Target, the 14 kDa fatty acid-binding protein-like protein from Saccoglossus kowalevskii: MSILQLMIGKWKHDRDSDDDDLIEVLMQGMGLPLAVARITACSSPVINISQNGDVYCIQFDIEKQSFVATFKIGQPFDEMTNPMGKKRKSLTYIDDEGRLVMKAVDPKDTFISIWNVQGDELTTTLVDDDEKAVRYYHRV

Starting minibinder: PEEYMRIVEEYVKDPEKVEAEFRENPELLEEYYEALLELFLKALDEGKSNSEIVWGMAYLAGFLEEEIEEVKEAAQ

All structures and effects on binding described here were computed, not measured.

The first candidate carried Leu41Tyr/Gly62Phe/Glu66Ser/Glu70Ala. In the starting binder, Leu41 grazed target Arg38, Gly62 and Glu66 lay by target Pro33, and Glu70 had no steady partner. The set was predicted to impair binding severely, and no reliable pose emerged. A phenyl ring may not have fitted the space beside glycine, though any of the substitutions could have contributed.

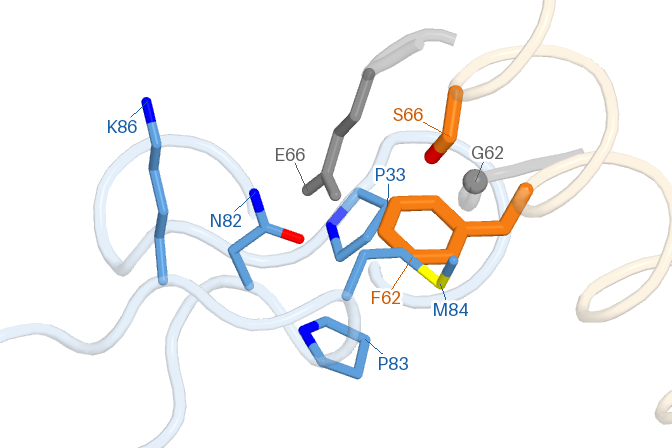
Glu66Ser and Gly62Phe near target Pro33, Pro83 and Met84, with old side chains gray, new ones orange and target residues blue. In every panel, a dashed line is a polar contact in that particular model; the text counts only contacts that most of the models share.

Trp55Met/Glu66Ala altered a tryptophan spanning target Ile39, Thr40, Ile62, Glu63 and Gln65, and the glutamate on target Pro33. This candidate was expected to be a weaker binder. Met55 kept only Ile39 and Glu63, while Ala66 met target Met84. A flexible chain probably could not cover the surface that the broad indole had.

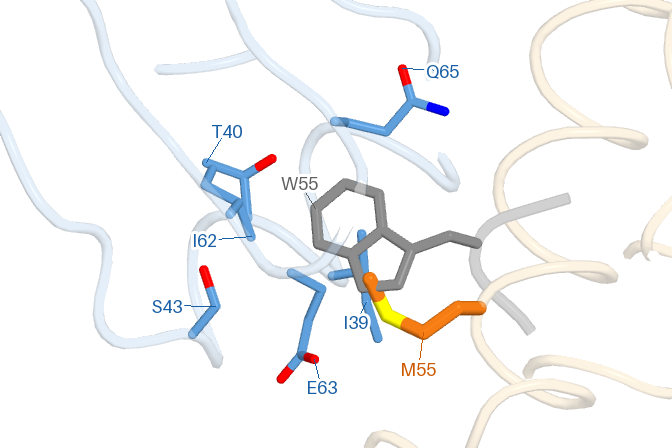
Trp55Met beside target Ile39, Thr40, Ile62, Glu63 and Gln65.

Next came Leu37Ala/Leu44Gln/Glu65Asp/Glu70Ile. Leu37 brushed target Leu34 and Ala35, Leu44 rested on target Arg38 and Ile39, and Glu65 touched target Pro33 and hydrogen-bonded to the Leu34 backbone. Glu70 was free of the target. A large loss of binding was predicted, with no dependable placement. Polar Gln44 may have suited Ile39 poorly, and the shorter Asp65 may have missed the backbone.

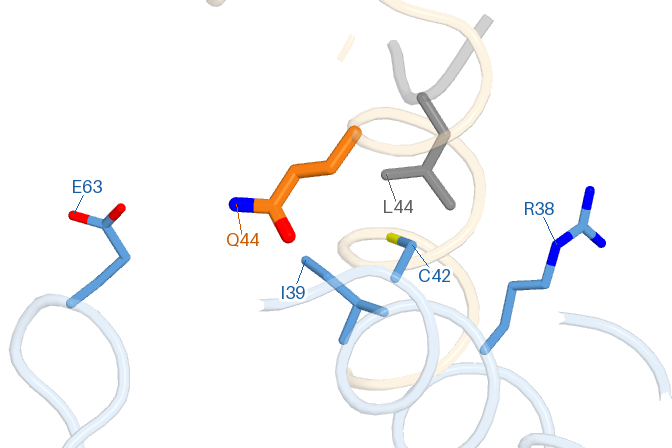
Leu44Gln laid onto the earlier design's pose, near target Arg38, Ile39 and Cys42.

In Tyr11Trp/Tyr59Thr/Gly62Ile/Phe63Trp, the main contact involved was Tyr59, on target Val36, Gln65 and Pro83. Tyr11 and Phe63 skimmed target Met84, as Gly62 did target Pro33. The candidate was expected to be a much weaker binder and could not be placed with confidence. Losing the ring at 59 and crowding position 62 were both plausible causes.

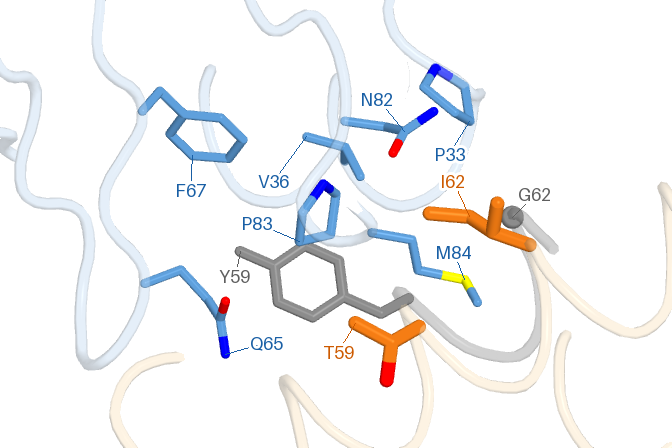
Tyr59Thr and Gly62Ile near target Pro33, Val36, Gln65 and Pro83.

Glu21Tyr/Leu41Met/Tyr59Trp/Gly62Ala changed Tyr59 and Gly62 again, along with the leucine by target Arg38 and a glutamate with no target partner. These substitutions were predicted to improve binding, and the candidate became the incumbent. Trp59 covered target Val36, Phe67 and Pro83 and hydrogen-bonded to Gln65. Met41 settled against target Arg38 and Ala62 against target Pro33, while Tyr21 made no steady contact. Binder Val54 and Ala58 gained contacts with target Ile39 and Val36, respectively, though binder Glu65 lost its own. Fuller nonpolar packing probably helped, but no single substitution could be credited.

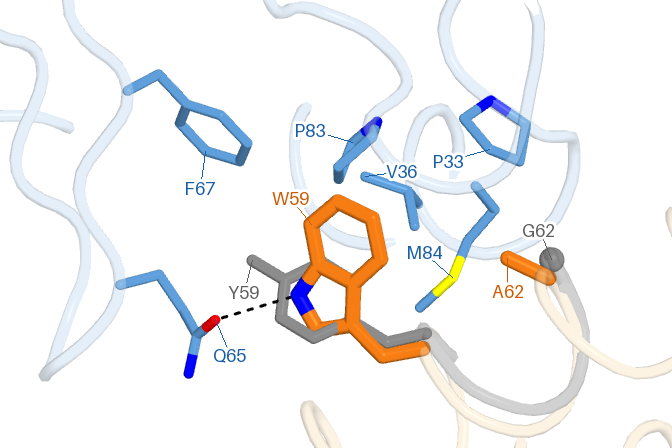
Tyr59Trp and Gly62Ala with target Pro33, Val36, Gln65, Phe67 and Pro83.

On that background, Tyr11Asn/Met41Leu replaced the tyrosine at the edge of target Met84 and the methionine on target Arg38. Predicted binding was greatly impaired. Asn11 had no steady contact, and Leu41 only grazed Arg38. Such small changes at the interface hardly explained the drop, so Tyr11 may have been supporting the binder's own fold.

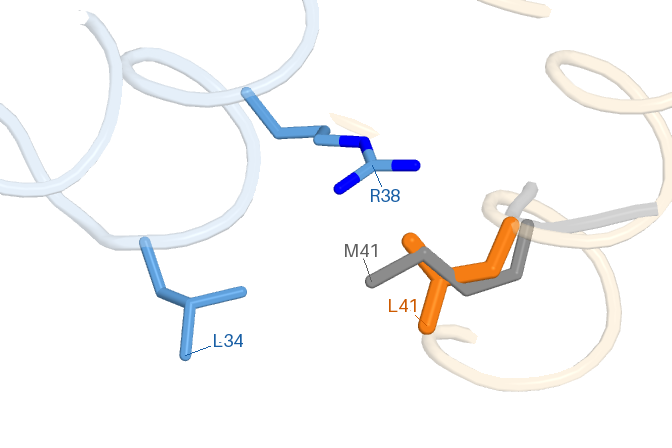
Met41Leu near target Leu34 and Arg38.

Glu19Ala/Leu44Met/Glu52Asp/Glu66Trp involved Glu19 and Glu66, both by target Met84, Leu44 on target Arg38 and Ile39, and Glu52, which formed a salt bridge with target Lys64. The expectation was a weaker binder than the incumbent. Ala19 lost touch, but Met44 added target Cys42, Asp52 kept the bridge, and Trp66 reached target Gly85 and Lys86. Despite further gains at the margins, binder Val54, Trp55 and Ala58 lost target Ile39, Thr40 and Val36, respectively. Loosening the centre may have outweighed those gains.

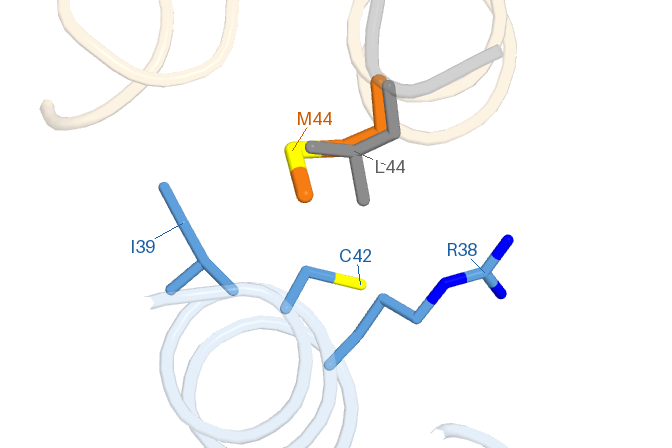
Leu44Met beside target Arg38, Ile39 and Cys42.

Leu44Lys/Trp59Tyr exchanged the leucine on target Arg38 and Ile39 and the tryptophan over target Val36, Phe67 and Pro83. The pair was predicted to impair binding heavily, leaving no credible pose. Since the starting design had docked with Tyr59, suspicion fell on Lys44, which would put a positive charge beside an arginine and a hydrophobic side chain.

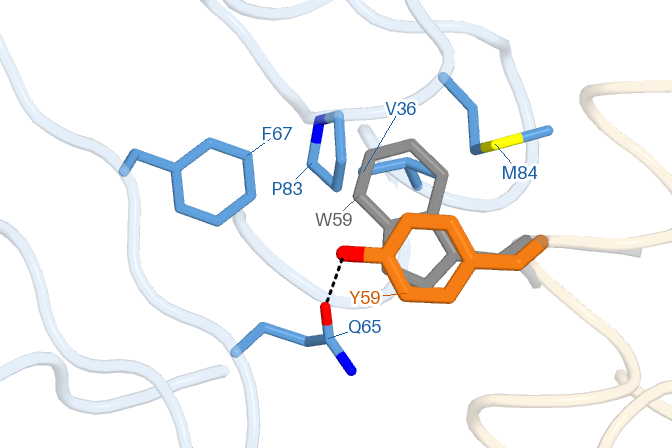
Trp59Tyr near target Val36, Gln65, Phe67 and Pro83.

The same tryptophan was changed in Ser49Ala/Asn50Pro/Trp59Tyr/Ala61Ile. Ser49 had skimmed target Ile39, Cys42 and Ser43, Asn50 had touched target Glu63, and Ala61 had just reached target Ala35. This combination was expected to bind more weakly. Ala49 lost contact, Pro50 shifted to target Ile39, and Ile61 pressed on target Ala35. Tyr59 met target Val36, Gln65 and Met84 but lacked Phe67, Pro83 and the hydrogen bond. Those losses, or a loop stiffened by proline, could have been responsible.

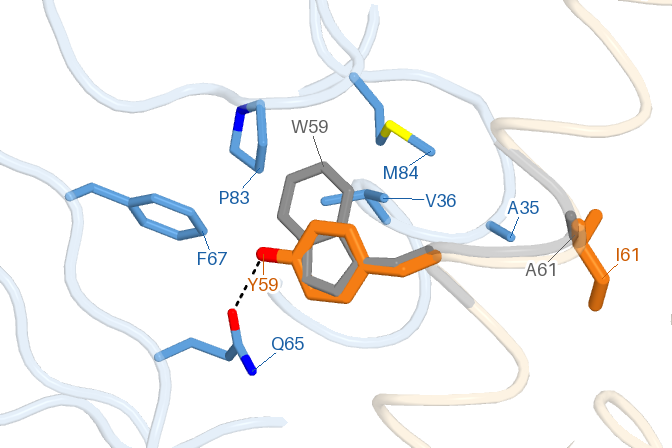
Trp59Tyr and Ala61Ile with target Ala35, Val36, Gln65, Phe67 and Met84.

Val54Phe/Trp55Phe changed neighbours that shared target Ile39, with Trp55 also covering target Thr40, Ile62, Gln65 and Phe67. A much weaker binder was predicted, and its pose was uncertain. Phe54 may have been too bulky, or Phe55 too small to stand in for the indole.

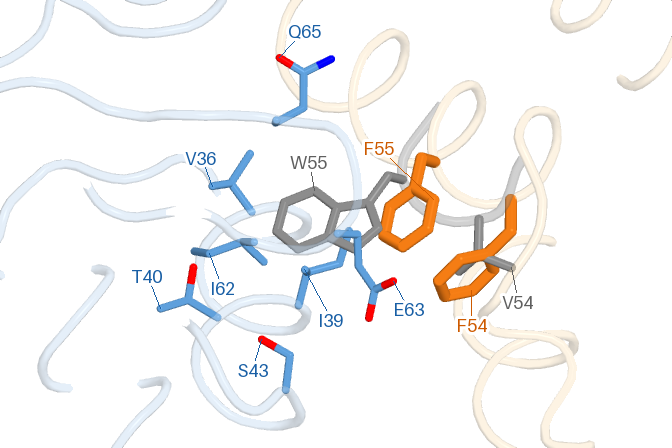
Trp55Phe and Val54Phe near target Ile39, Thr40, Ile62 and Gln65.

Tyr11Trp/Met41Leu/Trp55Leu/Ala61Val also replaced Trp55, together with the residues by target Met84, Arg38 and Ala35. The model indicated sharply impaired binding. Trp11 still only brushed Met84, while Leu41 and Val61 lay against Arg38 and Ala35. Leu55 touched target Ile39, Glu63 and Gln65 but not Thr40, Ile62 or Phe67. Binder Val54 and Ala58 lost contacts and Trp59 its hydrogen bond, suggesting that the large ring at 55 had helped seat the whole helix.

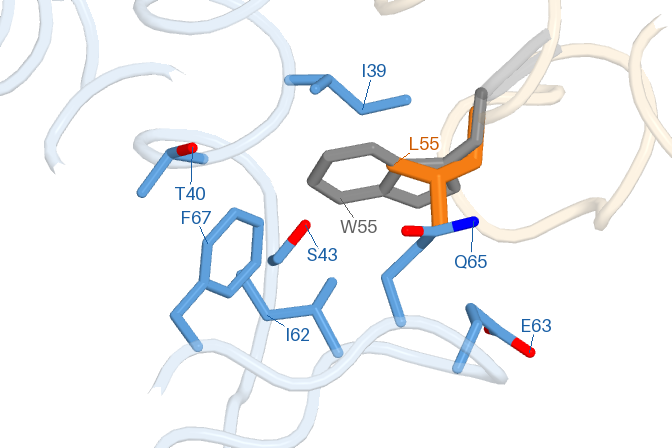
Trp55Leu among target Ile39, Thr40, Ile62, Gln65 and Phe67.

With Glu52Leu/Phe63Ile, the positions concerned were the salt bridge to target Lys64 and a ring that, in the incumbent, rested on target Met84. The substitutions were predicted to impair binding. Leu52 merely brushed target Lys64 and Gln65, Ile63 stayed on Met84, and binder Trp59 gained target Asn82. The lost charge pair or a poorer fit against the methionine might have accounted for the result.

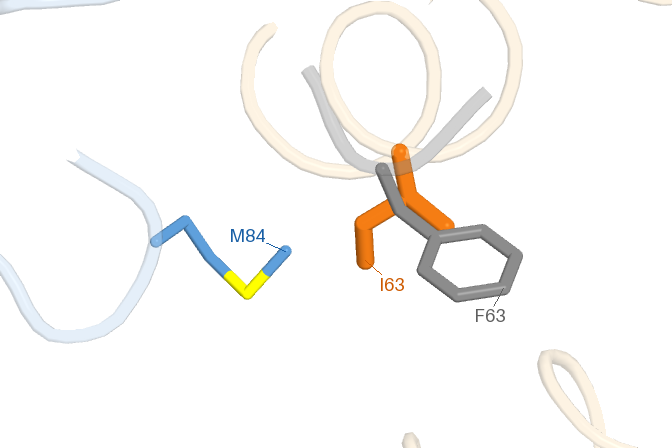
Phe63Ile beside target Met84.

Met41His/Leu44Ala/Asn50Ser/Trp55Asn altered both Met41 and Leu44 on target Arg38, the asparagine on target Glu63, and the tryptophan stretching from target Ile39 to Phe67. This candidate was expected to be a far weaker binder, and no convincing complex formed. Smaller or more polar side chains probably left too little hydrophobic surface to hold the target helix.

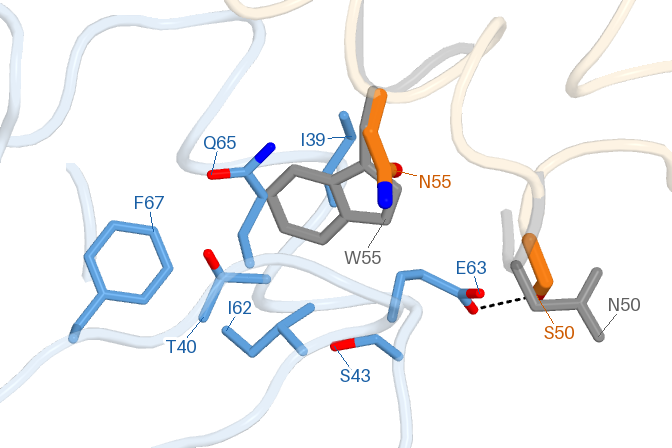
Trp55Asn and Asn50Ser near target Ile39, Ile62, Glu63 and Phe67.

Val54Leu/Trp59Tyr replaced the valine on target Ile39 and the tryptophan on target Val36, Phe67 and Pro83. Predicted binding was essentially unchanged, and the incumbent stayed. Leu54 only grazed Ile39, while Tyr59 contacted target Val36 and Met84 and kept a hydrogen bond to Gln65. Binder Trp55 lost target Thr40, but binder Ser51 and Glu65 formed hydrogen bonds to target Glu63 and the Leu34 backbone, with Glu65 also regaining target Pro33. Gains and losses seemed to cancel.

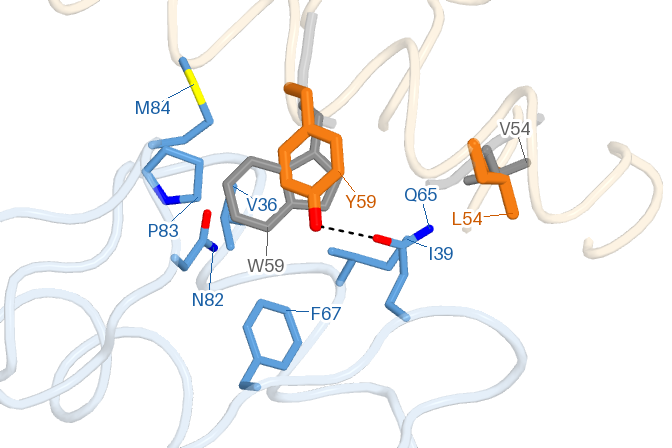
Trp59Tyr and Val54Leu with target Val36, Ile39, Gln65 and Met84.

Arg6Lys/Val54Leu paired the same change by target Ile39 with one at an arginine that had no steady target contact. Expected to be a stronger binder, this candidate took over as incumbent. Lys6 stayed clear of the target and Leu54 hardly touched Ile39. The hydrogen bonds from binder Ser51 and Glu65 appeared again, and Glu66 added target Gly85, while Trp55 lost target Thr40. Leu54 may have shifted the helix subtly, with the retained Trp59 letting that pay off, although a contribution from Lys6 could not be excluded.

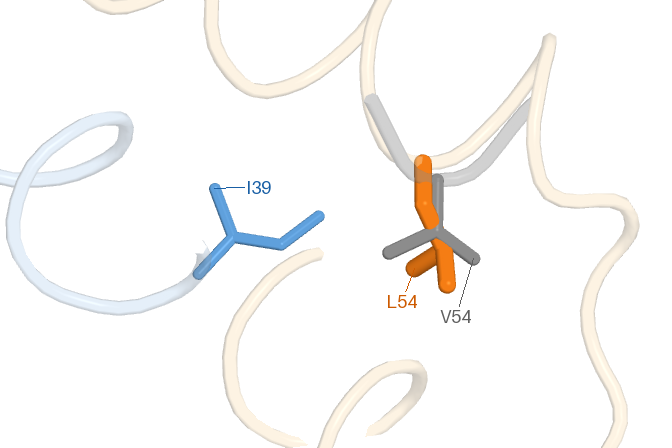
Val54Leu next to target Ile39.

Tyr11Ile/Glu66Asp changed the tyrosine bordering target Met84 and the glutamate now on target Met84 and Gly85. The pair was predicted to impair binding greatly. Ile11 made no steady contact and Asp66 scarcely reached Met84, although binder Glu65 regained target Pro33. Aspartate may have been too short, and the drop again fitted a structural role for Tyr11.

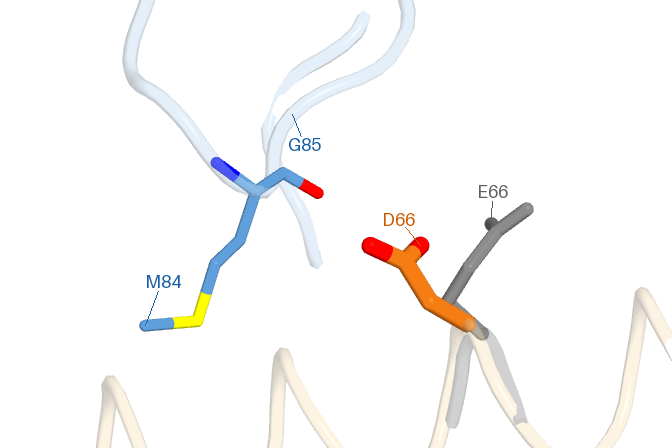
Glu66Asp near target Met84 and Gly85.

Ala35Pro/Leu44Phe substituted a binder alanine with no steady target contact and the leucine on target Arg38 and Ile39. The result was expected to be a weaker binder. Pro35 stayed off the target, and Phe44 added target Cys42. Binder Trp55 picked up target Val36 as Ala58 lost it, and Glu66 hydrogen-bonded to target Asn82. Proline may have distorted its helix, or the larger ring may have displaced the interface.

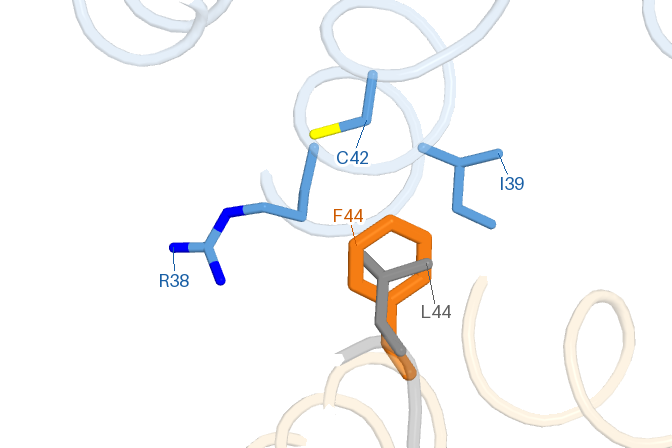
Leu44Phe beside target Arg38, Ile39 and Cys42.

The best design overall carried Arg6Lys/Glu21Tyr/Leu41Met/Val54Leu/Tyr59Trp/Gly62Ala. It had a confidently modelled interface and was expected to be a much stronger binder than the start.

Its sequence: PEEYMKIVEEYVKDPEKVEAYFRENPELLEEYYEALLELFMKALDEGKSNSEILWGMAWLAAFLEEEIEEVKEAAQ

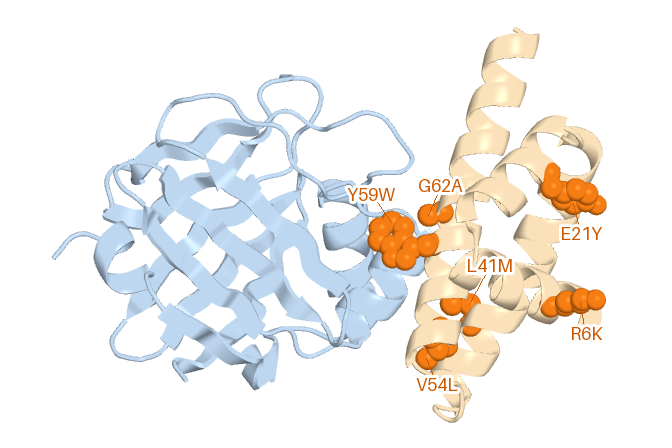
The whole final complex, with the target pale blue, the binder pale orange and side chains that differ from the start as orange spheres.

The predictions favored hydrophobic cover for the target helix from Leu34 to Cys42, supplied by the binder's third and fourth helices. Phe40, Met41 and Leu44 lay around target Arg38 and Ile39, with small alanines at 58 and 62 against target Ala35, Val36 and Pro33. Trp55 bridged target Ile39 to Ile62, Gln65 and Phe67. Position 59 suited a large aromatic able to hydrogen-bond to target Gln65, with tryptophan apparently preferred and tyrosine sometimes tolerated. At the rim, binder Phe63 and Glu66 met target Met84, while Ser51 and Glu65 hydrogen-bonded to target Glu63 and the Leu34 backbone.

Because substitutions always came in groups, the cautions are inferences. The predictions disfavored anything smaller than tryptophan at binder position 55, bulk at 62, and polar, charged or very small residues at 44, where larger hydrophobic ones brought no evident benefit either. They also favored keeping Glu66 and Tyr11, since every candidate that replaced either was expected to be a weaker binder.